Designing an antibody Fv against a RelE/ParE family toxin

The target is a type II toxin-antitoxin system RelE/ParE family toxin from unclassified Elusimicrobiota.

Target sequence: MWAIEYVHEAVKQLKSLPASDRRKVITKLEKTAETENPTLFPHVNFLAGKLKGFYRLRVSNIRVIFQMEHGSRTITVFTVLHRKNAYRKK

Starting Fv, numbered sequentially along each chain: VH: EVKLEESGGGLVQPGGSMKLSCVASGISIDFRRMSWVRQSPEKGLEWVAEIRSEVYNYATHYAASVKGRFTISRDDSKSSVYLQMNNLRPEDTGIYYCTTRTGSGSHTQYWGQGTSLTVSS VL: DIVLTQSPASLAVSLGQRATISCRASESLLYKGTNLLNWFQQRPGQPPKLLIYAASNLESGVPARFSGSGSGTDFSLNIHPMEEDDTAMYFCQQNLKLPLTFGGGTKLEIK

Backbone model:
């Protein structure tokens, strides 16, 4: 089981979602964290370009951008945005 | 940085009531399980109660020793957690800590400094 | 409820030597490949502080002289080399089932 941490901006973004979307995202992240290798979880993809070293979890039309720290077994969530806005530079 | 600050402890007679408060700063509690843990010389560390986040409809769980007497609640807009304690007994005496777990709940990450409760005549 | 039995209850260790504290659980703490057992340090007058989670993972900012091992029902906390700052109470805690339960604690002192 992996720990999940949310950076401040990700918390703000989650709070701005409709309650049903927020529930879907949190539930999916927790299921991802229960797997031995979150990179193999459905709808998880490695990112390229400016976001190289990050992963994306797709939840409906919401995109979750995160990193994995293997030493601490921690998923750190950086961004939770609608698909159209998920890849803007922060 | 991260700070959990408990308040509301003190001296109370058996059968009395007390409400503890915990205010978090430097961390968001919005998606975290929040808990109260107490400590006494006789019983050591005891988990008392847990409250889930809004995502889980604020579900609550209690230790058998306090169920029906204690009520945990939260107000995420104030970054606060509360413990209403009724029908207090001498065995409820101890230091009460507010605690947070990681977002997944995989481990307890932070503890407050504690607030002291003494239930004695 | 899951009972955690710590041993010894008290331990005195010379500076620079190894301290070993044991925790035994009344049932397996293994969940989906992870042992849900944590170790806490409590210095006098302070709240508990997390040292080790998931049996062997070092919390951020904790010195490397702390290590955890074990699986299933038997777990150990090791401190090597022992330093003066390590004088404290140590507790194991299971995070598998409610009620969350703690070991009775081990008082660690410099010999």
């Amino acid at each position: 089981m992996w720990a999940i941490e949310y950076v401040h901006e990700a918390v703000k973004q989650l709070k701005s979602l409709p309650a049903s979307d927020r529930r879907k995202v949190i539930t999916k992240l927790e299921k991802t964290a229960e797997t031995e290798n979150p990179t193999l979880f459905p709808h998880v993809n490695f990112l390229a370009g400016k976001l190289k070293g990050f992963y994306r979890l797709r939840v409906s039309n919401i995109r979750v951008i995160f990193q994995m720290e293997h030493g601490s077994r921690t998923i750190t969530v950086f961004t939770v945005l609608h698909r159209k806005n998920a890849y803007r530079k922060k | 940085e991260v700070k959990l600050e408990e308040s509301g402890g003190g001296l109370v007679q058996p059968g009395g009531s007390m409400k503890l408060s915990c205010v978090a700063s430097g961390i968001s509690i919005d998606f975290r399980r929040m808990s109260w843990v107490r400590q006494s010389p006789e019983k050591g560390l005891e988990w008392v109660a847990e409250i889930r986040s809004e995502v889980y409809n604020y579900a609550t769980h209690y230790a058998a020793s306090v169920k029906g007497r204690f009520t945990i609640s939260r107000d995420d807009s104030k970054s606060s957690v509360y413990l209403q304690m009724n029908n207090l007994r001498p065995e409820d005496t101890g230091i009460y800590y507010c605690t947070t777990r990681t977002g997944s709940g995989s481990h307890t990450q932070y503890w407050g400094q504690g607030t002291s409760l003494t239930v004695s005549s | 409820d899951i009972v955690l039995t710590q041993s010894p209850a008290s331990l005195a260790v010379s500076l620079g030597q190894r301290a070993t504290i044991s925790c035994r659980a009344s049932e397996s703490l293994l969940y989906k490949g992870t042992n849900l057992l944590n170790w806490f340090q409590q210095r006098p007058g302070q709240p508990p502080k997390l040292l080790i989670y998931a049996a062997s993972n070092l919390e951020s900012g904790v010195p490397a002289r702390f290590s955890g091992s074990g699986s299933g029902t038997d777990f150990s906390l090791n401190i090597h080399p022992m330093e003066e700052d390590d004088t404290a109470m140590y507790f194991c805690q299971q995070n598998l089932k409610l009620p969350l339960t703690f070991g009775g604690g081990t008082k660690l002192e410099i010999k």

All structures and binding effects here are a model's predictions, plausible but unmeasured.

1. Problem: With phenylalanine in place of heavy Glu54 and asparagine in place of light Thr34, would predicted binding suffer? Solution: Yes, severely. In the parent sequence, Glu54 forms a salt bridge with target Arg22, and Thr34 hydrogen-bonds to the backbone of target Met1. Phenylalanine cannot pair with that charge, a plausible cost, but the design has no reliable pose to inspect.

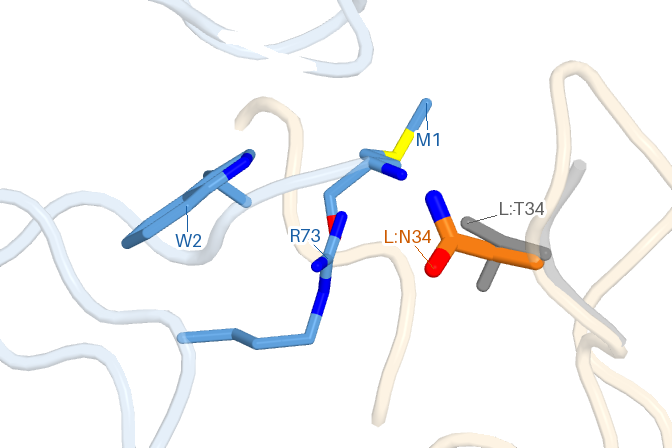
Asparagine in place of light Thr34, overlaid on the parent's pose near target Met1, with the old side chain gray, the new orange and target residues blue. The close-ups each come from a single predicted structure, whose polar contacts are dashed; only those that persist from model to model count as bonds in the text.

2. Problem: How do leucine in place of heavy Val55, tyrosine of heavy Ser104, aspartate of heavy Gln109 and aspartate of light Leu30 affect the modelled bound state? Solution: It is greatly destabilised. Val55 rests against target Arg23 and Ile26, Ser104 bonds to target Trp2's backbone, and Gln109 to target Glu5, which aspartate might repel. Leu30 has no steady contact. The new arrangement is uncertain.

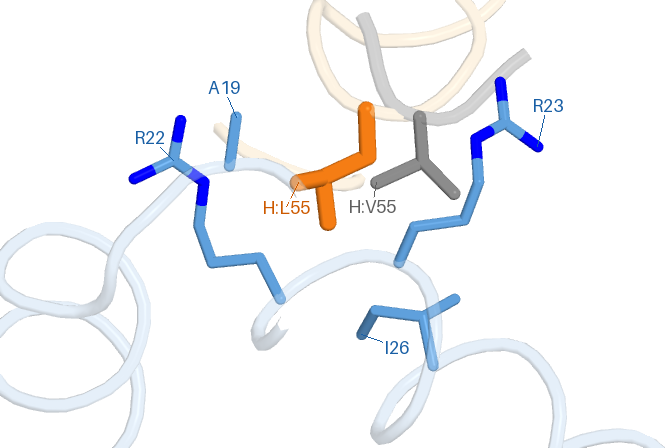
Leucine in place of heavy Val55, beside target Arg23 and Ile26.

3. Problem: Sort tyrosine in place of heavy Arg33, with serine in place of heavy Thr102, as stronger, weaker or unchanged. Solution: A much weaker predicted binder. Tyr33 only grazes target Glu30. Ser102 trades threonine's packing on target Ala3 for a bond to target Ile4's backbone, while heavy Gly103 and Ser104 lose their bonds to that strand. These shifts may matter, but do not single out either mutation.

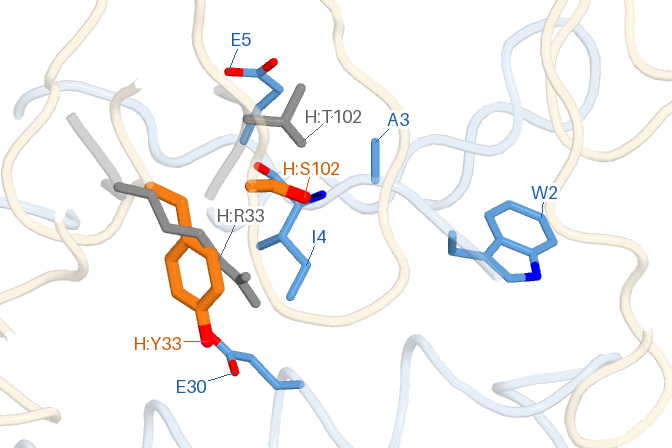
Serine at heavy 102 and tyrosine at heavy 33, with target Ala3, Ile4 and Glu30.

4. Problem: Suppose leucine goes in place of heavy Phe31 and isoleucine in place of heavy Thr102. Is that an upgrade? Solution: No, a steep predicted downgrade, without a dependable pose. Phe31, in CDR-H1, nestles among target Val11, Leu14, Arg22 and Ile26. Leucine may underfill this largely hydrophobic patch, and isoleucine may crowd target Ala3.

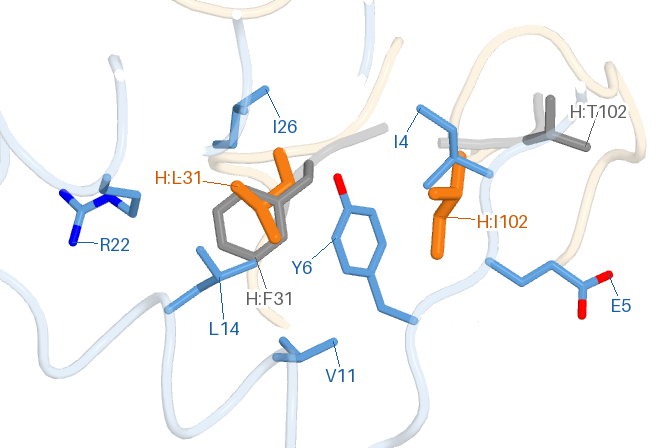
Leucine at heavy 31 and isoleucine at heavy 102, with target Ile4, Val11 and Ile26.

5. Problem: Would binding suffer with leucine in place of heavy Asp30, isoleucine of heavy Thr102, leucine of heavy His107 and arginine of light Tyr53? Solution: Yes, predicted binding falls sharply. Leucine cannot keep Asp30's salt bridge to target Lys15. Framework Tyr53 bonds to target Ser72's backbone, while His107 only brushes target Ala3. With no settled pose, the cause stays open.

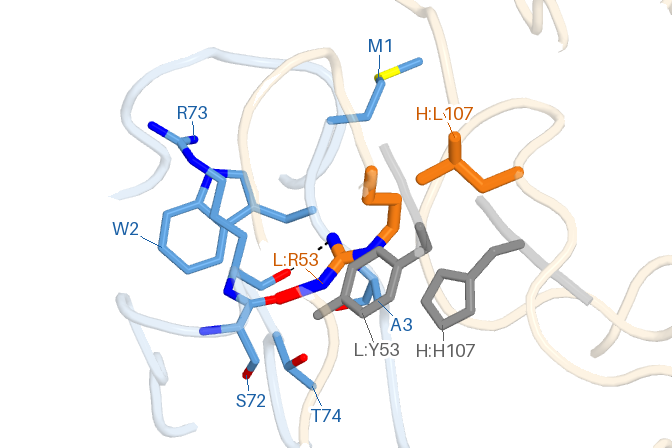
Arginine at light 53 and leucine at heavy 107, with target Ala3, Ser72 and Arg73.

6. Problem: What do isoleucine in place of heavy Phe31 and tyrosine in place of light Lys32 do to the bound state? Solution: They are predicted to destabilise it heavily, leaving no clear pose. The design gives up both the ring in the hydrophobic patch and Lys32's salt bridge to target Glu34. Either loss could be responsible.

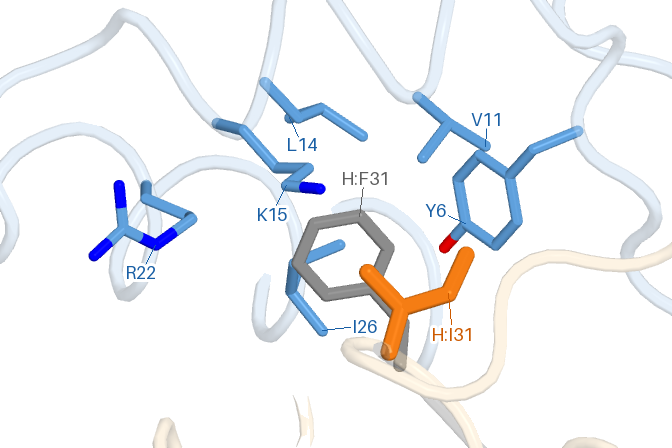
Isoleucine in place of heavy Phe31, overlaid on the parent's pose near target Val11, Leu14 and Ile26.

7. Problem: Is a heavy chain with glycine in place of Asp30, leucine of Phe31, proline of Val55 and serine of Asn57 stronger, weaker or unchanged? Solution: Far weaker in prediction, and not reliably placed. Asn57 scarcely reaches target Arg23, but the other three grip the target's helices. Glycine removes a charge, leucine shrinks the packing surface, and proline may distort the backbone that bonds to Arg23.

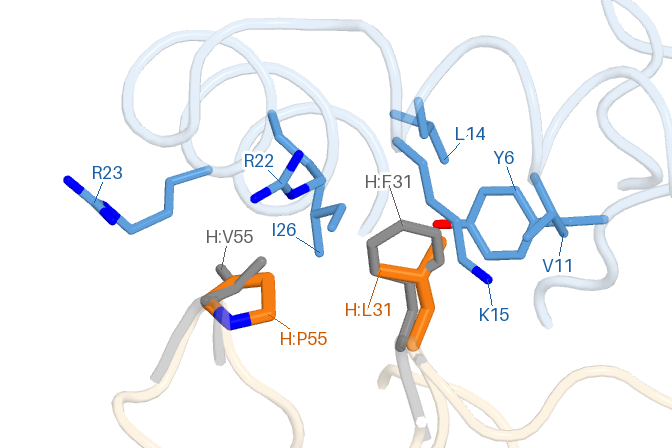
Leucine at heavy 31 and proline at heavy 55, with target Arg22, Arg23 and Ile26.

8. Problem: Would tyrosine in place of heavy Glu54, with phenylalanine in place of heavy Ser106, be an upgrade? Solution: No, a large predicted downgrade with an uncertain pose. As in design 1, a ring replaces the acid facing target Arg22, suggesting that the charge matters. Phenylalanine may also be too bulky where Ser106 meets target Met1.

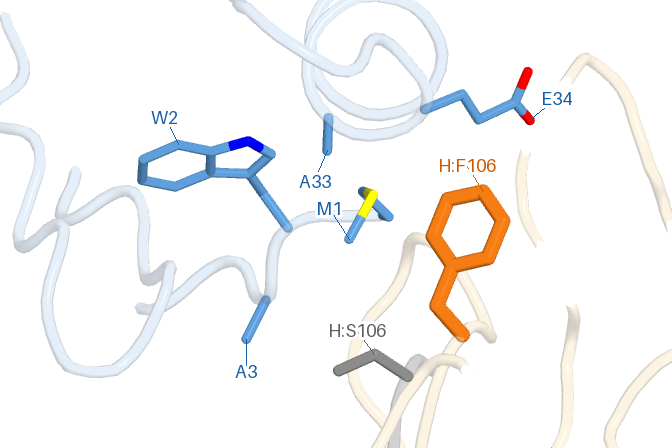
Phenylalanine in place of heavy Ser106, near target Met1 and Glu34.

9. Problem: Would binding suffer with serine in place of heavy Thr102, tyrosine of heavy Gly105, proline of heavy Thr108 and glutamine of light Thr34? Solution: No, predicted binding improves, and this becomes the parent sequence. Tyr105 in CDR-H3 packs against target Met1 and Glu34, where glycine had no steady contact. Ser102 bonds to target Ile4's backbone as heavy Gly103 lets go, Gln34 retains the hold on Met1, and Pro108 makes no lasting contact. The added ring plausibly helps, since Ser102 also appears in the much weaker design 3, but no mutation is isolated.

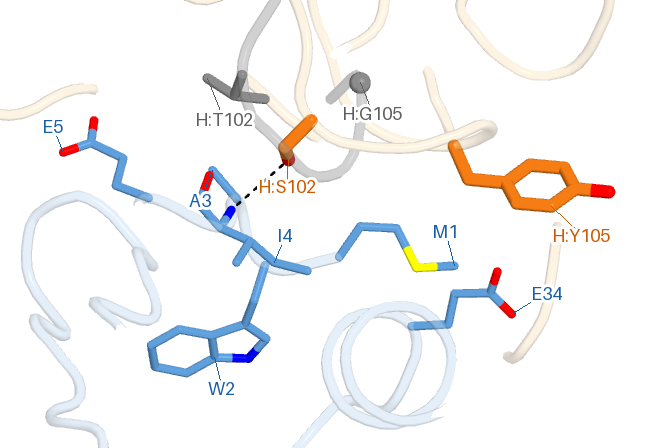
Serine at heavy 102 and tyrosine at heavy 105, with target Met1, Ile4 and Glu34.

10. Problem: How do leucine in place of heavy Tyr56 and phenylalanine in place of light Tyr53 affect the bound state? Solution: The model finds it greatly destabilised, with no trustworthy pose. Tyr56 packs against and hydrogen-bonds to target Glu30, and leucine has no hydroxyl to offer. Phenylalanine keeps the ring that lies against target Arg73, so the heavy mutation seems the likelier cause.

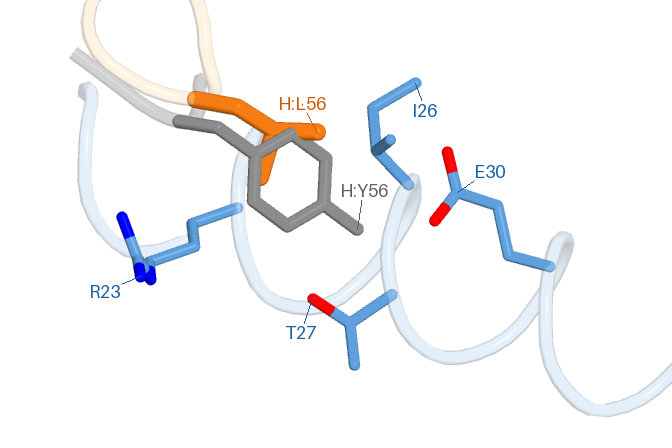
Leucine in place of heavy Tyr56, overlaid on the parent's pose near target Thr27 and Glu30.

11. Problem: Sort a heavy chain with leucine in place of Phe31, alanine of Val55, threonine of Tyr105 and phenylalanine of Tyr110: stronger, weaker or unchanged? Solution: A far weaker predicted binder, lacking a clear pose. Three packing side chains shrink, two against target Ile26 and one against target Met1, and Tyr110 loses the hydroxyl for bonding to target Glu5. The losses probably add up.

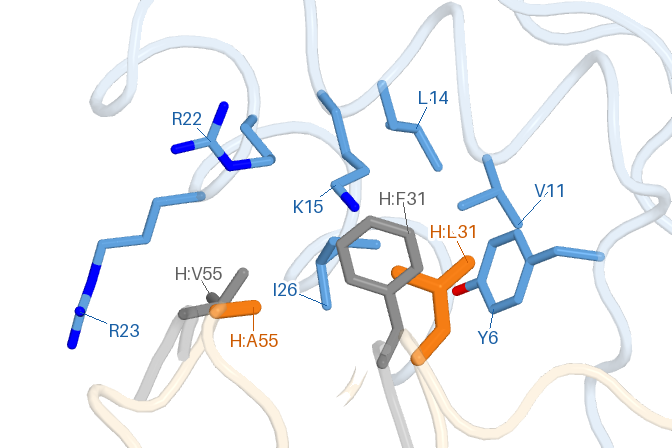
Leucine at heavy 31 and alanine at heavy 55, overlaid on the parent's pose near target Arg22 and Ile26.

12. Problem: Suppose tyrosine goes in place of heavy Arg33 and tryptophan in place of light Leu100. Is that an upgrade? Solution: Yes, a predicted upgrade, and both mutations enter the parent sequence. Unlike arginine, Tyr33 packs against and hydrogen-bonds to target Glu30. Light Tyr31 also gains a bond to target Glu34. Position 100 has no steady contact before or after. Tyr33 only grazed Glu30 in design 3, so any benefit appears to depend on its surroundings.

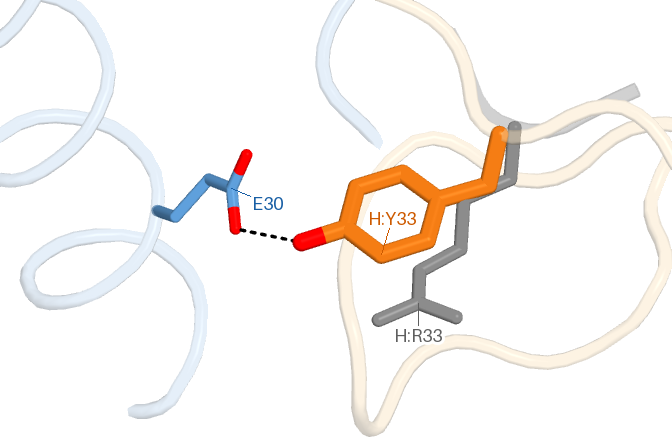
Tyrosine in place of heavy Arg33, beside target Glu30.

13. Problem: With leucine in place of heavy Phe31 and valine in place of heavy Tyr105, would binding suffer? Solution: Yes, badly, according to the model. Leu31 still touches target Tyr6 and Ile26 but no longer reaches target Val11, Leu14 or Arg22. Val105 keeps contact with target Met1 and also meets target Glu34, which points to the underfilled patch as the main cost.

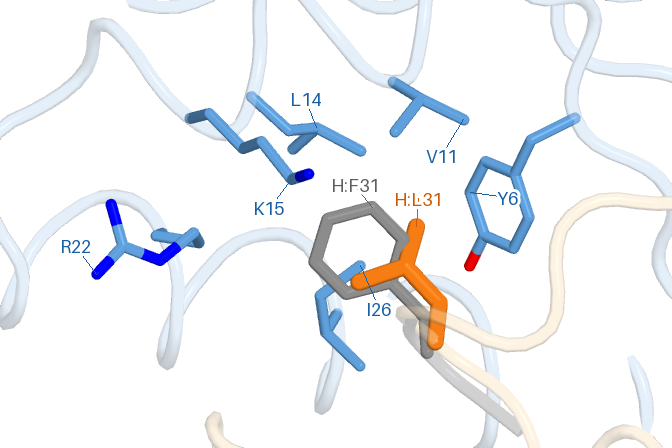
Leucine in place of heavy Phe31, among target Tyr6, Val11, Leu14, Arg22 and Ile26.

14. Problem: What do glutamate in place of heavy Ser104 and arginine in place of heavy His107 do to the bound state? Solution: It is predicted to be stabilised, and the parent sequence takes both. Arg107 bonds to target Ser72's backbone, where histidine had no steady contact. Glu104, like serine, only skims target Glu30. Arginine's longer reach is the likelier explanation.

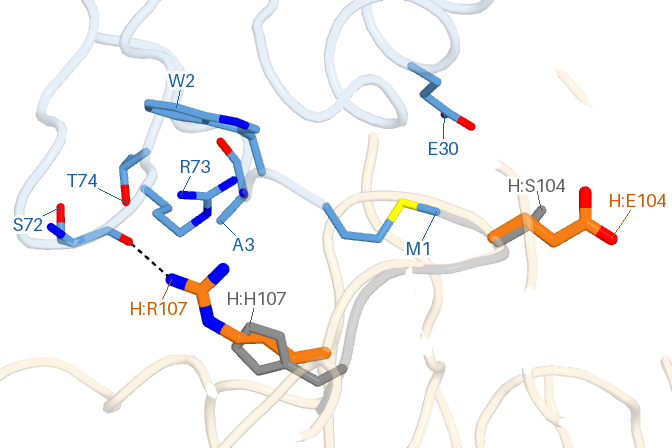
Arginine at heavy 107 and glutamate at heavy 104, with target Ser72 and Glu30.

15. Problem: Is a design with lysine in place of heavy Tyr56, aspartate of heavy Ser102, tyrosine of light Gly33 and asparagine of light Gln34 stronger, weaker or unchanged? Solution: Much weaker in prediction. Lys56 forms a salt bridge with target Glu30, but the ring's packing goes, as do heavy Tyr33's contacts there and heavy Arg107's bond. Asp102 keeps its bond to target Ile4 without the packing. The shorter Asn34 holds target Met1 but misses target Glu34 and Glu36, which light Tyr33 merely grazes. One new charge pair apparently cannot repay these losses.

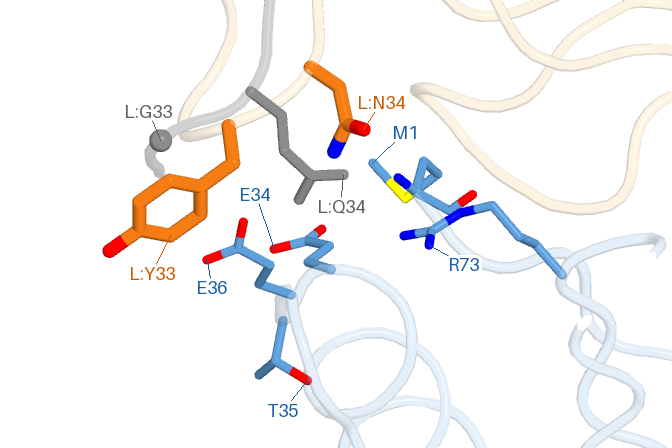
Asparagine at light 34 and tyrosine at light 33, with target Met1, Glu34 and Glu36.

Design 14, which includes the mutations of designs 9 and 12, is the best overall and is predicted to bind far better than the start.

Final sequence: VH: EVKLEESGGGLVQPGGSMKLSCVASGISIDFRYMSWVRQSPEKGLEWVAEIRSEVYNYATHYAASVKGRFTISRDDSKSSVYLQMNNLRPEDTGIYYCTTRSGEYSRPQYWGQGTSLTVSS VL: DIVLTQSPASLAVSLGQRATISCRASESLLYKGQNLLNWFQQRPGQPPKLLIYAASNLESGVPARFSGSGSGTDFSLNIHPMEEDDTAMYFCQQNLKLPWTFGGGTKLEIK

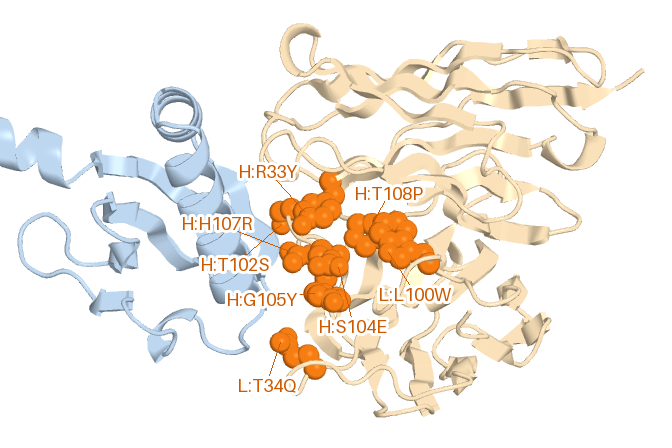
The final complex, with the target pale blue, the binder pale orange and side chains that differ from the start as orange spheres.

Although no mutation is tested alone, the predictions favor phenylalanine at heavy 31 and valine at heavy 55 against the patch around target Ile26, and tyrosines at heavy 33 and 56 against target Glu30. They favor complementary charges around these: heavy Asp30, Arg32 and Glu54 opposite target Lys15, Glu5 and Arg22, and light Lys32 opposite target Glu34. Along the target's N-terminus, they favor a small polar serine at heavy 102, tyrosine at heavy 105 and glutamine at light 34, while heavy Arg107 reaches target Ser72's backbone. They argue against aliphatic replacements for heavy Phe31, rings in place of heavy Glu54, isoleucine at heavy 102, and giving up heavy Tyr56, even for a salt bridge.